User: How can a nanobody grip a site that combines an exposed strand edge, which offers backbone hydrogen bonds, with a helix where charged and hydrophobic side chains sit together? The target is a DUF2969 family protein from Enterococcus.

Target: MAKKNKDIQVQIQDAQKQVNGKTIEVIQLVIGKKIIGELIPDGKNFQIFVDGNSLGAAKSLDDGIEAVIRNWNLHD

Starting nanobody: EVQLVESGGGLVQPGRSLTLSCAASGFTASENYVGWYRQAPGKQRELVAAIEGNVLVYADSVKGRFTISRDNAKNSIYLQMNSLRPEDTALYYCAAWVRALDKNYWGQGTQVTVSS

Predicted complex (target, then binder):
């Protein structure tokens, strides 16, 4: 294992969550079996969540994915 | 100034492979989020795969079949598509989010058609 850092593979999947009795759709970023972040569509924007904490809103899916990846790299 | 040019699309039979290429100019691909999106007729554009640093992102529907890669010397990214299915038929776009400019850029797209 004493090589350069290996690539990290993230899967994006759609899921549903119950919040206060309502079903909402979320976009999950997953490494292995661990969800490392979630994006919740909100109009034109996406609300960003990591470990239950809001990181604010992204103005596009790309922006939201990048924000989760950057947060994960800083706290991994 | 910023430009993304796709190539490599075509008509192939199910189960075959294709490699898509995206030549980037006006920014350094290795320092930014760059990836592939696709849009089938009547559907919304969806992420296929993206790369930023050593992090590779894949849609669940293509995991294990598609591989994204980058050639930094050529400032290019690639999508290797194996075990193609009719459901992979779409217009494939190279896209980048250039952090310093806080803006998304798109190529013109290359058509992939998987049919008997």

Reply: It has to repay the cost of stripping water from those polar groups. Every structure and outcome here is computed, and none is measured. Numbering is sequential along each chain, with no antibody scheme.

User: Assume K103E is introduced in the binder's CDR3. Is binding predicted to drop?

Reply: No, it is predicted to rise sharply, and this mutant becomes the baseline. Neither side chain steadily touches the target, so direct contacts don't explain the gain. Reversing the charge may suit the acidic helix at longer range.

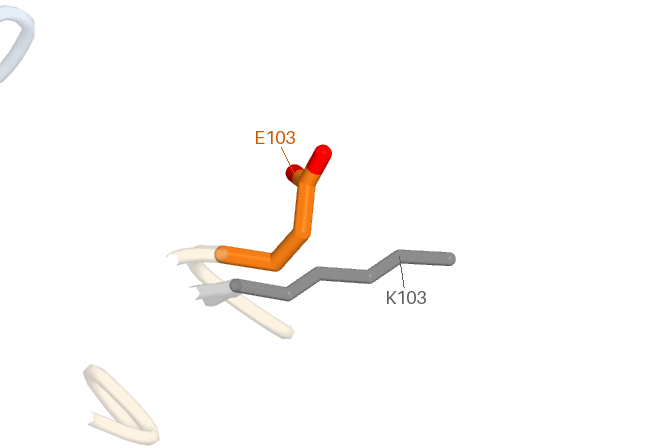
K103E, with the old side chain gray and the new one orange; target residues, blue in other close-ups, are too distant to appear. Throughout, dashed lines are the polar contacts of just the one model drawn; the discussion ignores those that don't recur across predictions.

User: Does N104F make a better or a worse binder?

Reply: A far worse one, by prediction. In CDR3, N104 hydrogen-bonds to target S60 and D62, and the mutant has no reliable docking arrangement. Phenylalanine's ring cannot make those bonds and probably fits this polar spot poorly.

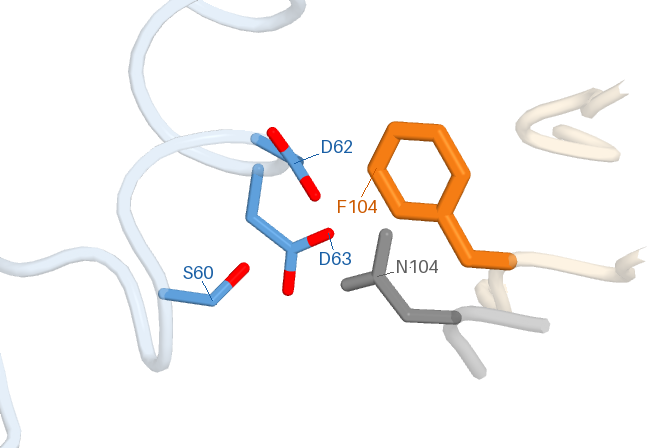
N104F beside target S60, D62 and D63.

User: Does E52D/L56I/R99A/D102S cost us anything?

Reply: Yes, much of the predicted binding, and no dependable complex emerges. It removes the side chains behind two CDR3 salt bridges, R99 to target E66 and D102 to target K59, though the CDR2 mutations may share the blame.

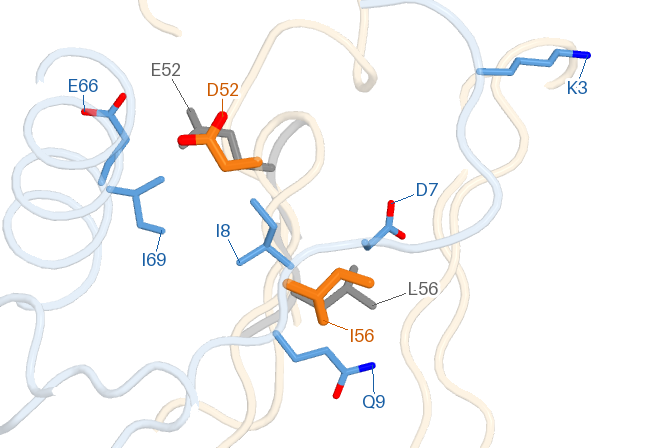
L56I and E52D with target D7, I8, E66 and I69.

User: Suppose we introduce V34K/L56I/D102G/N104D. Should binding fall?

Reply: Yes, a steep fall is predicted, with the binder's placement uncertain. D102G gives up the salt bridge to target K59, and N104D would put a negative charge beside target D62. V34 has no steady contact, so lysine there might instead disturb the nanobody's fold.

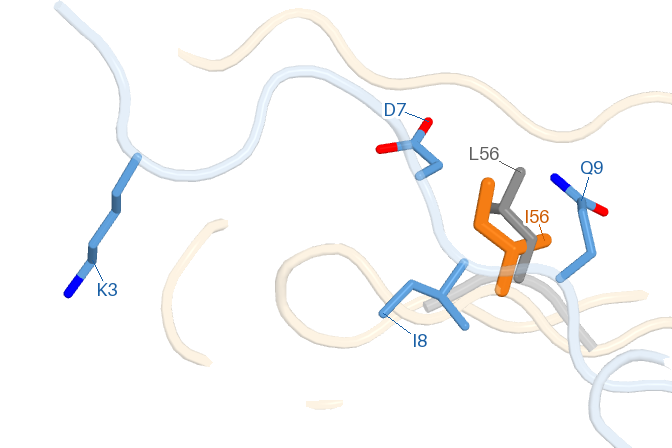
L56I near target D7, I8 and Q9.

User: Is Y33K/G53R/L56F/A59F better or worse?

Reply: Much worse in predicted binding. In CDR1, Y33 lies against target D62, I65 and E66 and hydrogen-bonds to D62, which lysine only grazes. F56 keeps the strand pairing and F59 meets target I12 and D14, so the damage plausibly lies at the helix.

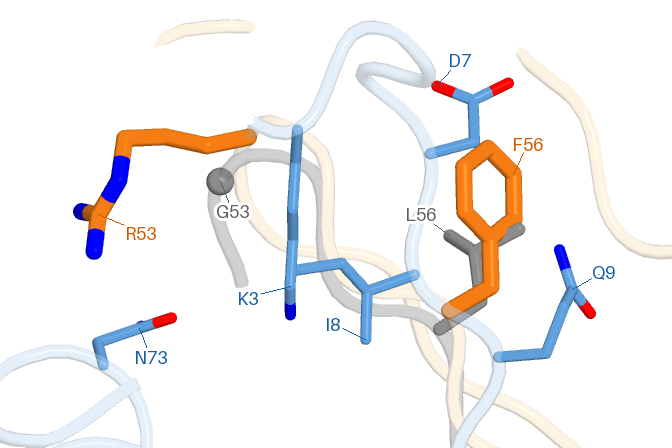
L56F and G53R with target D7, Q9 and N73.

User: Is there a price for Y33F/E52D/W97Y/N104Y?

Reply: Yes, a large predicted loss. Binder positions 33 and 104, along with framework Y37, all lose hydrogen bonds to target D62. A new bond from D52 to target N73 apparently cannot compensate.

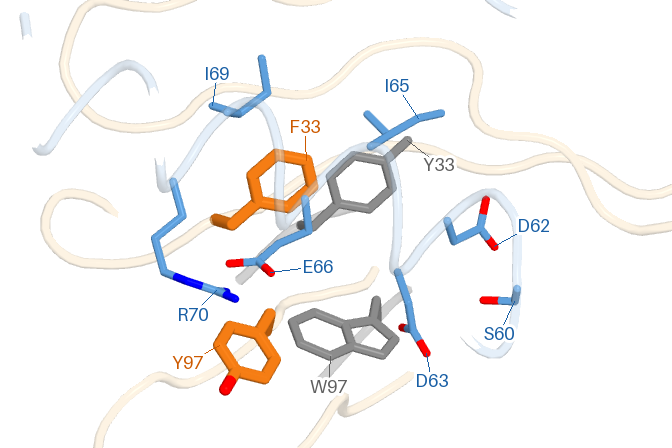
Y33F and W97Y with target D62, E66 and I69.

User: With N54Y/L56F/V57W/Y58R, is binding expected to drop?

Reply: Yes, it is expected to plunge, and no trustworthy pose remains. In the baseline, this CDR2 stretch pairs backbone to backbone with target I8, V10 and I12. Changing four side chains may upset that pairing, but none can be singled out.

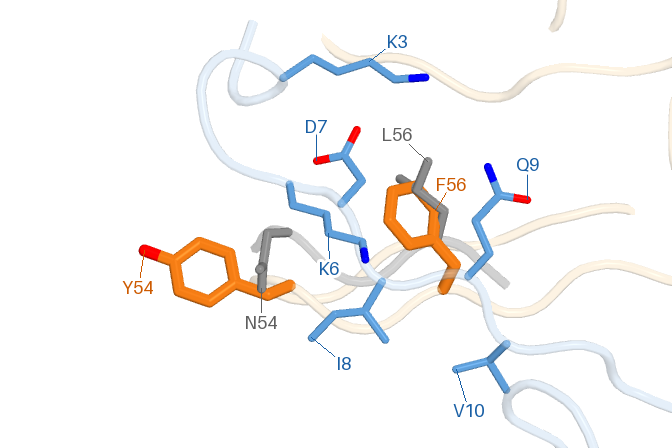
N54Y and L56F laid onto the baseline pose, near target K6, D7, I8 and V10.

User: How would you assess Y33K/N54K/V55W/L56R, better or worse?

Reply: Far worse as modelled, with no convincing placement. It replaces the Y33 ring on the helix and enlarges V55, which rests on target I69. Extra positive charge is evidently not enough, even near acidic residues.

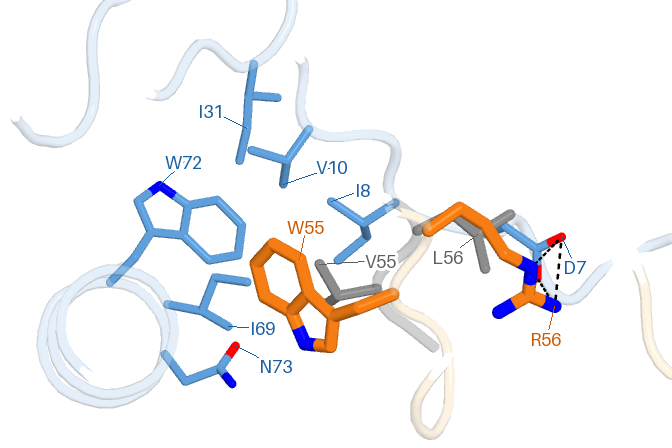
V55W and L56R with target D7, I8, I69 and W72.

User: Does Y33N/V57W/A59Y/W97N sacrifice any binding?

Reply: Yes, predicted binding declines. W57 spreads over target V10, I12, I65 and I69, and Y59 hydrogen-bonds to target D14. However, the asparagines cover less of the helix than the rings they replace, which may outweigh those gains.

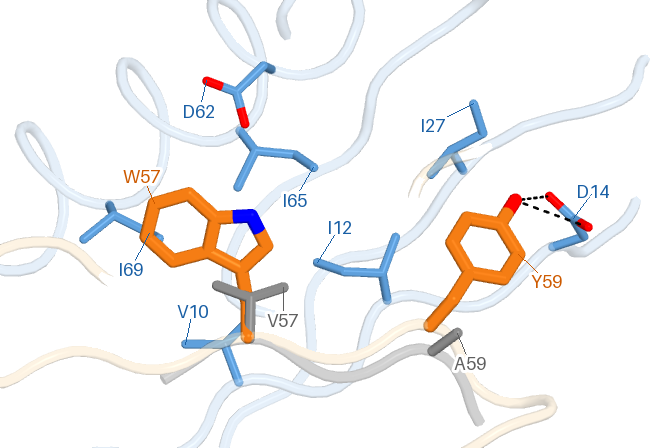
V57W and A59Y with target V10, I12, D14 and I65.

User: Assume N54V/L56D/D102W/N104Y goes in. Does binding weaken?

Reply: Yes, it is predicted to weaken greatly. Binder positions 54 and 56 let go of the strand, and the pose changes, with W102 on target I65, E66 and I69. That new packing seems a poor substitute for strand pairing.

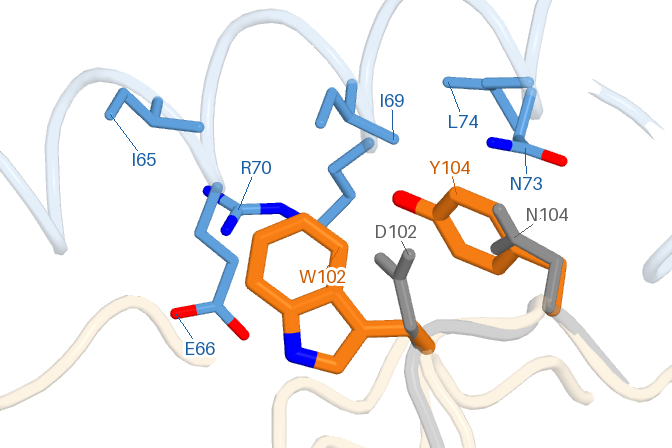
N104Y and D102W near target I65, I69, R70 and N73, with the old binder laid onto the new pose.

User: Would Y58H/W97K/R99W/D102Q leave the binder better or worse?

Reply: Neither; predicted binding stays comparable. K97 takes over from R99 in bridging to target E66, W99 rests on target R70, and binder E52 gains a salt bridge to that arginine. These may offset the bonds lost at positions 58 and 102. The baseline is unchanged.

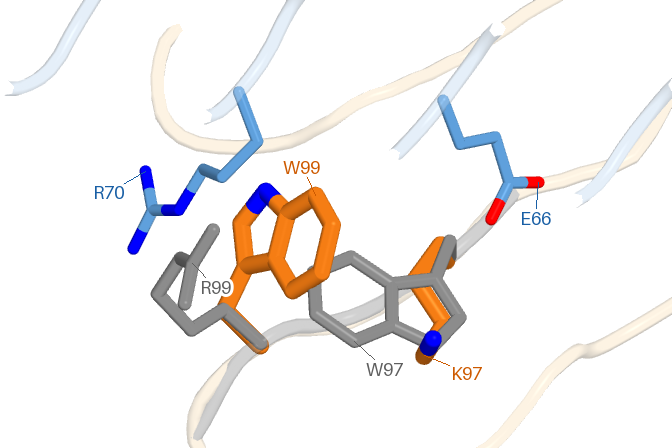
W97K and R99W near target E66 and R70, with the old binder laid onto the new pose.

User: Do we lose anything with T28I/Y33L/E52L/W97Y?

Reply: No, it gains predicted binding and becomes the baseline. E52 holds a negative charge close to target E66, whereas leucine packs against E66 and I69, plausibly relieving repulsion. L33 still covers target D62 and I65, and Y97 covers target D63 and E66. No single mutation can take the credit.

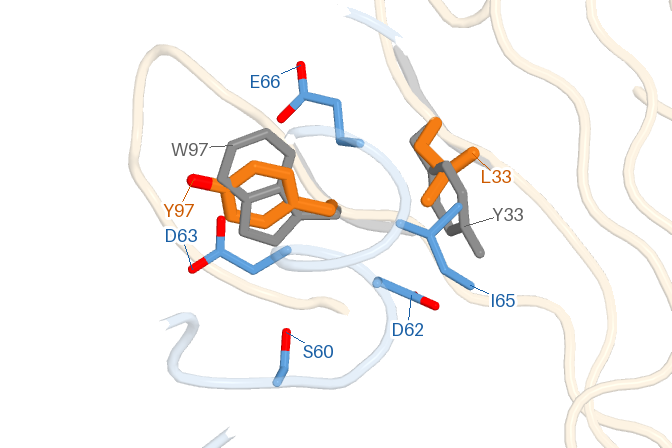
W97Y and Y33L with target D62, D63, I65 and E66.

User: If I28T restores the threonine, is a drop predicted?

Reply: No, binding is predicted to stay level. Neither residue at this CDR1 position holds a target contact, suggesting that the preceding gain comes from the other mutations. The baseline keeps I28.

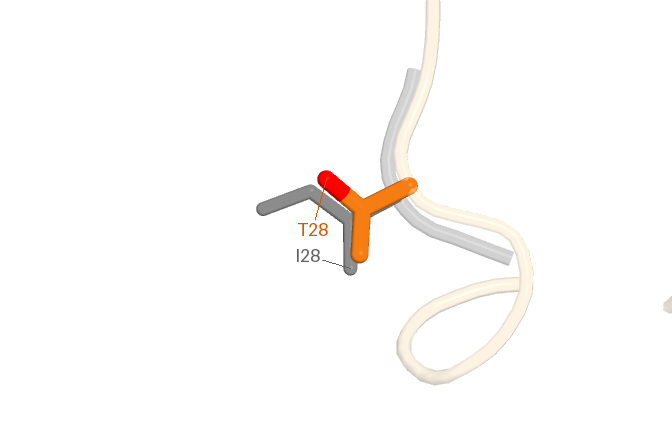
I28T, with no target residue near enough to draw.

User: Does N54W/L56N/A96Y/Y97N improve or worsen the binder?

Reply: It worsens predicted binding considerably. Backbone pairing with target I8 and V10 survives, but W54 loses the hydrogen bond to target K6's backbone, and N97 gives up the ring's packing against target D63 and E66. Either loss could matter.

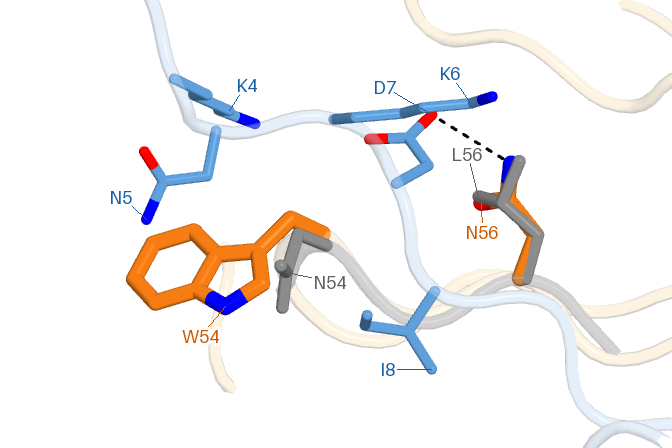
L56N and N54W with target K6, D7 and I8.

User: Does Y58R/A59G/A96V/Y97N carry a cost?

Reply: Yes, a heavy predicted one. R58 retains the strand pairing and N97 hydrogen-bonds to target D63 and E66, but binder L33, Y37 and L47 lose packing against target I65, L61 and I12, respectively. The polar gains seem unable to replace that hydrophobic contact.

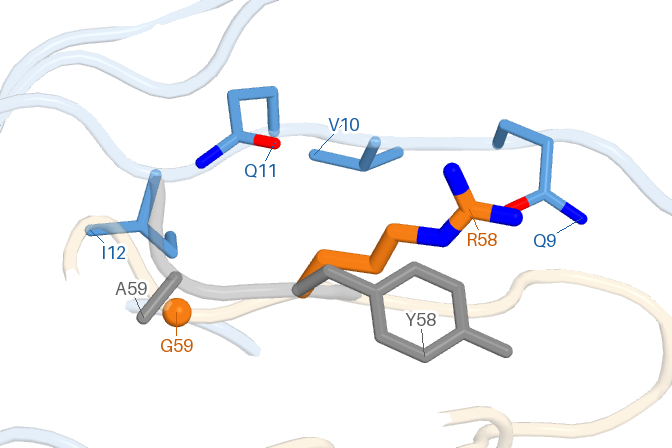
Y58R and A59G with target V10, Q11 and I12.

User: Suppose L56F/Y97R/R99N/N104S is introduced. Is binding predicted to fall?

Reply: No, it is predicted to rise, making this the baseline. R97 forms salt bridges with target D63 and E66 while packing along the helix, plausibly outweighing its closeness to target K59. N99 gives up the bridge to target E66 but removes a like charge beside target R70. S104 hydrogen-bonds to target D62, and F56 preserves the strand pairing. Their separate contributions are unresolved.

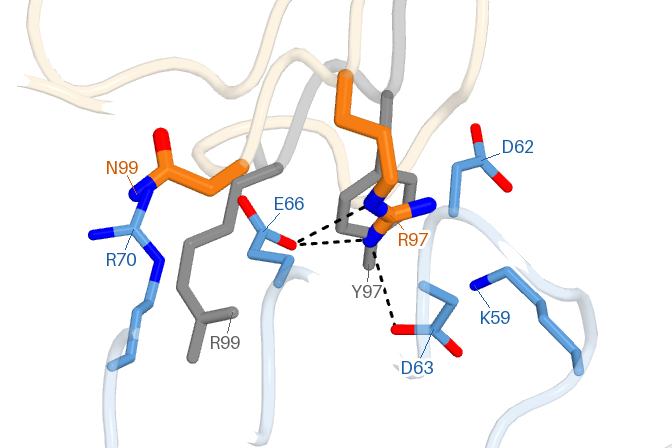
Y97R and R99N with target K59, D63, E66 and R70.

User: Which design is best overall, and what does this target want?

Reply: The best carries T28I/Y33L/E52L/L56F/W97R/R99N/K103E/N104S. It is predicted to bind far better than the start, with a confidently modelled interface.

Its sequence: EVQLVESGGGLVQPGRSLTLSCAASGFIASENLVGWYRQAPGKQRELVAAILGNVFVYADSVKGRFTISRDNAKNSIYLQMNSLRPEDTALYYCAARVNALDESYWGQGTQVTVSS

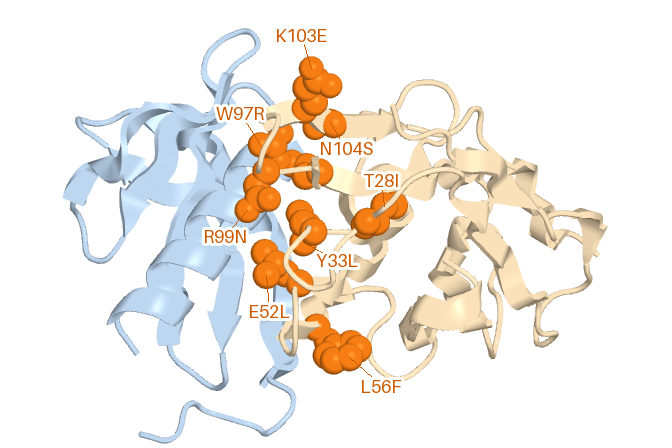
The final complex, with the target pale blue, the binder pale orange and mutated side chains as orange spheres.

The predictions favor a CDR2 whose backbone at 54, 56 and 58 pairs with target I8, V10 and I12. Leucine or phenylalanine serves at 56. Aliphatic side chains at binder 33, 47, 52, 55 and 57 cover the hydrophobic patch of target V10, I12, I65 and I69.

In CDR3, they favor arginine at 97 reaching target D63 and E66, aspartate at 102 facing target K59, glutamate over lysine at 103, and a small, neutral hydrogen-bonding residue at 104 near target D62.

They disfavor an aromatic ring at 104 and, on the weaker evidence of combined mutations, lysine at 33, asparagine at 97 and changes that break the strand pairing.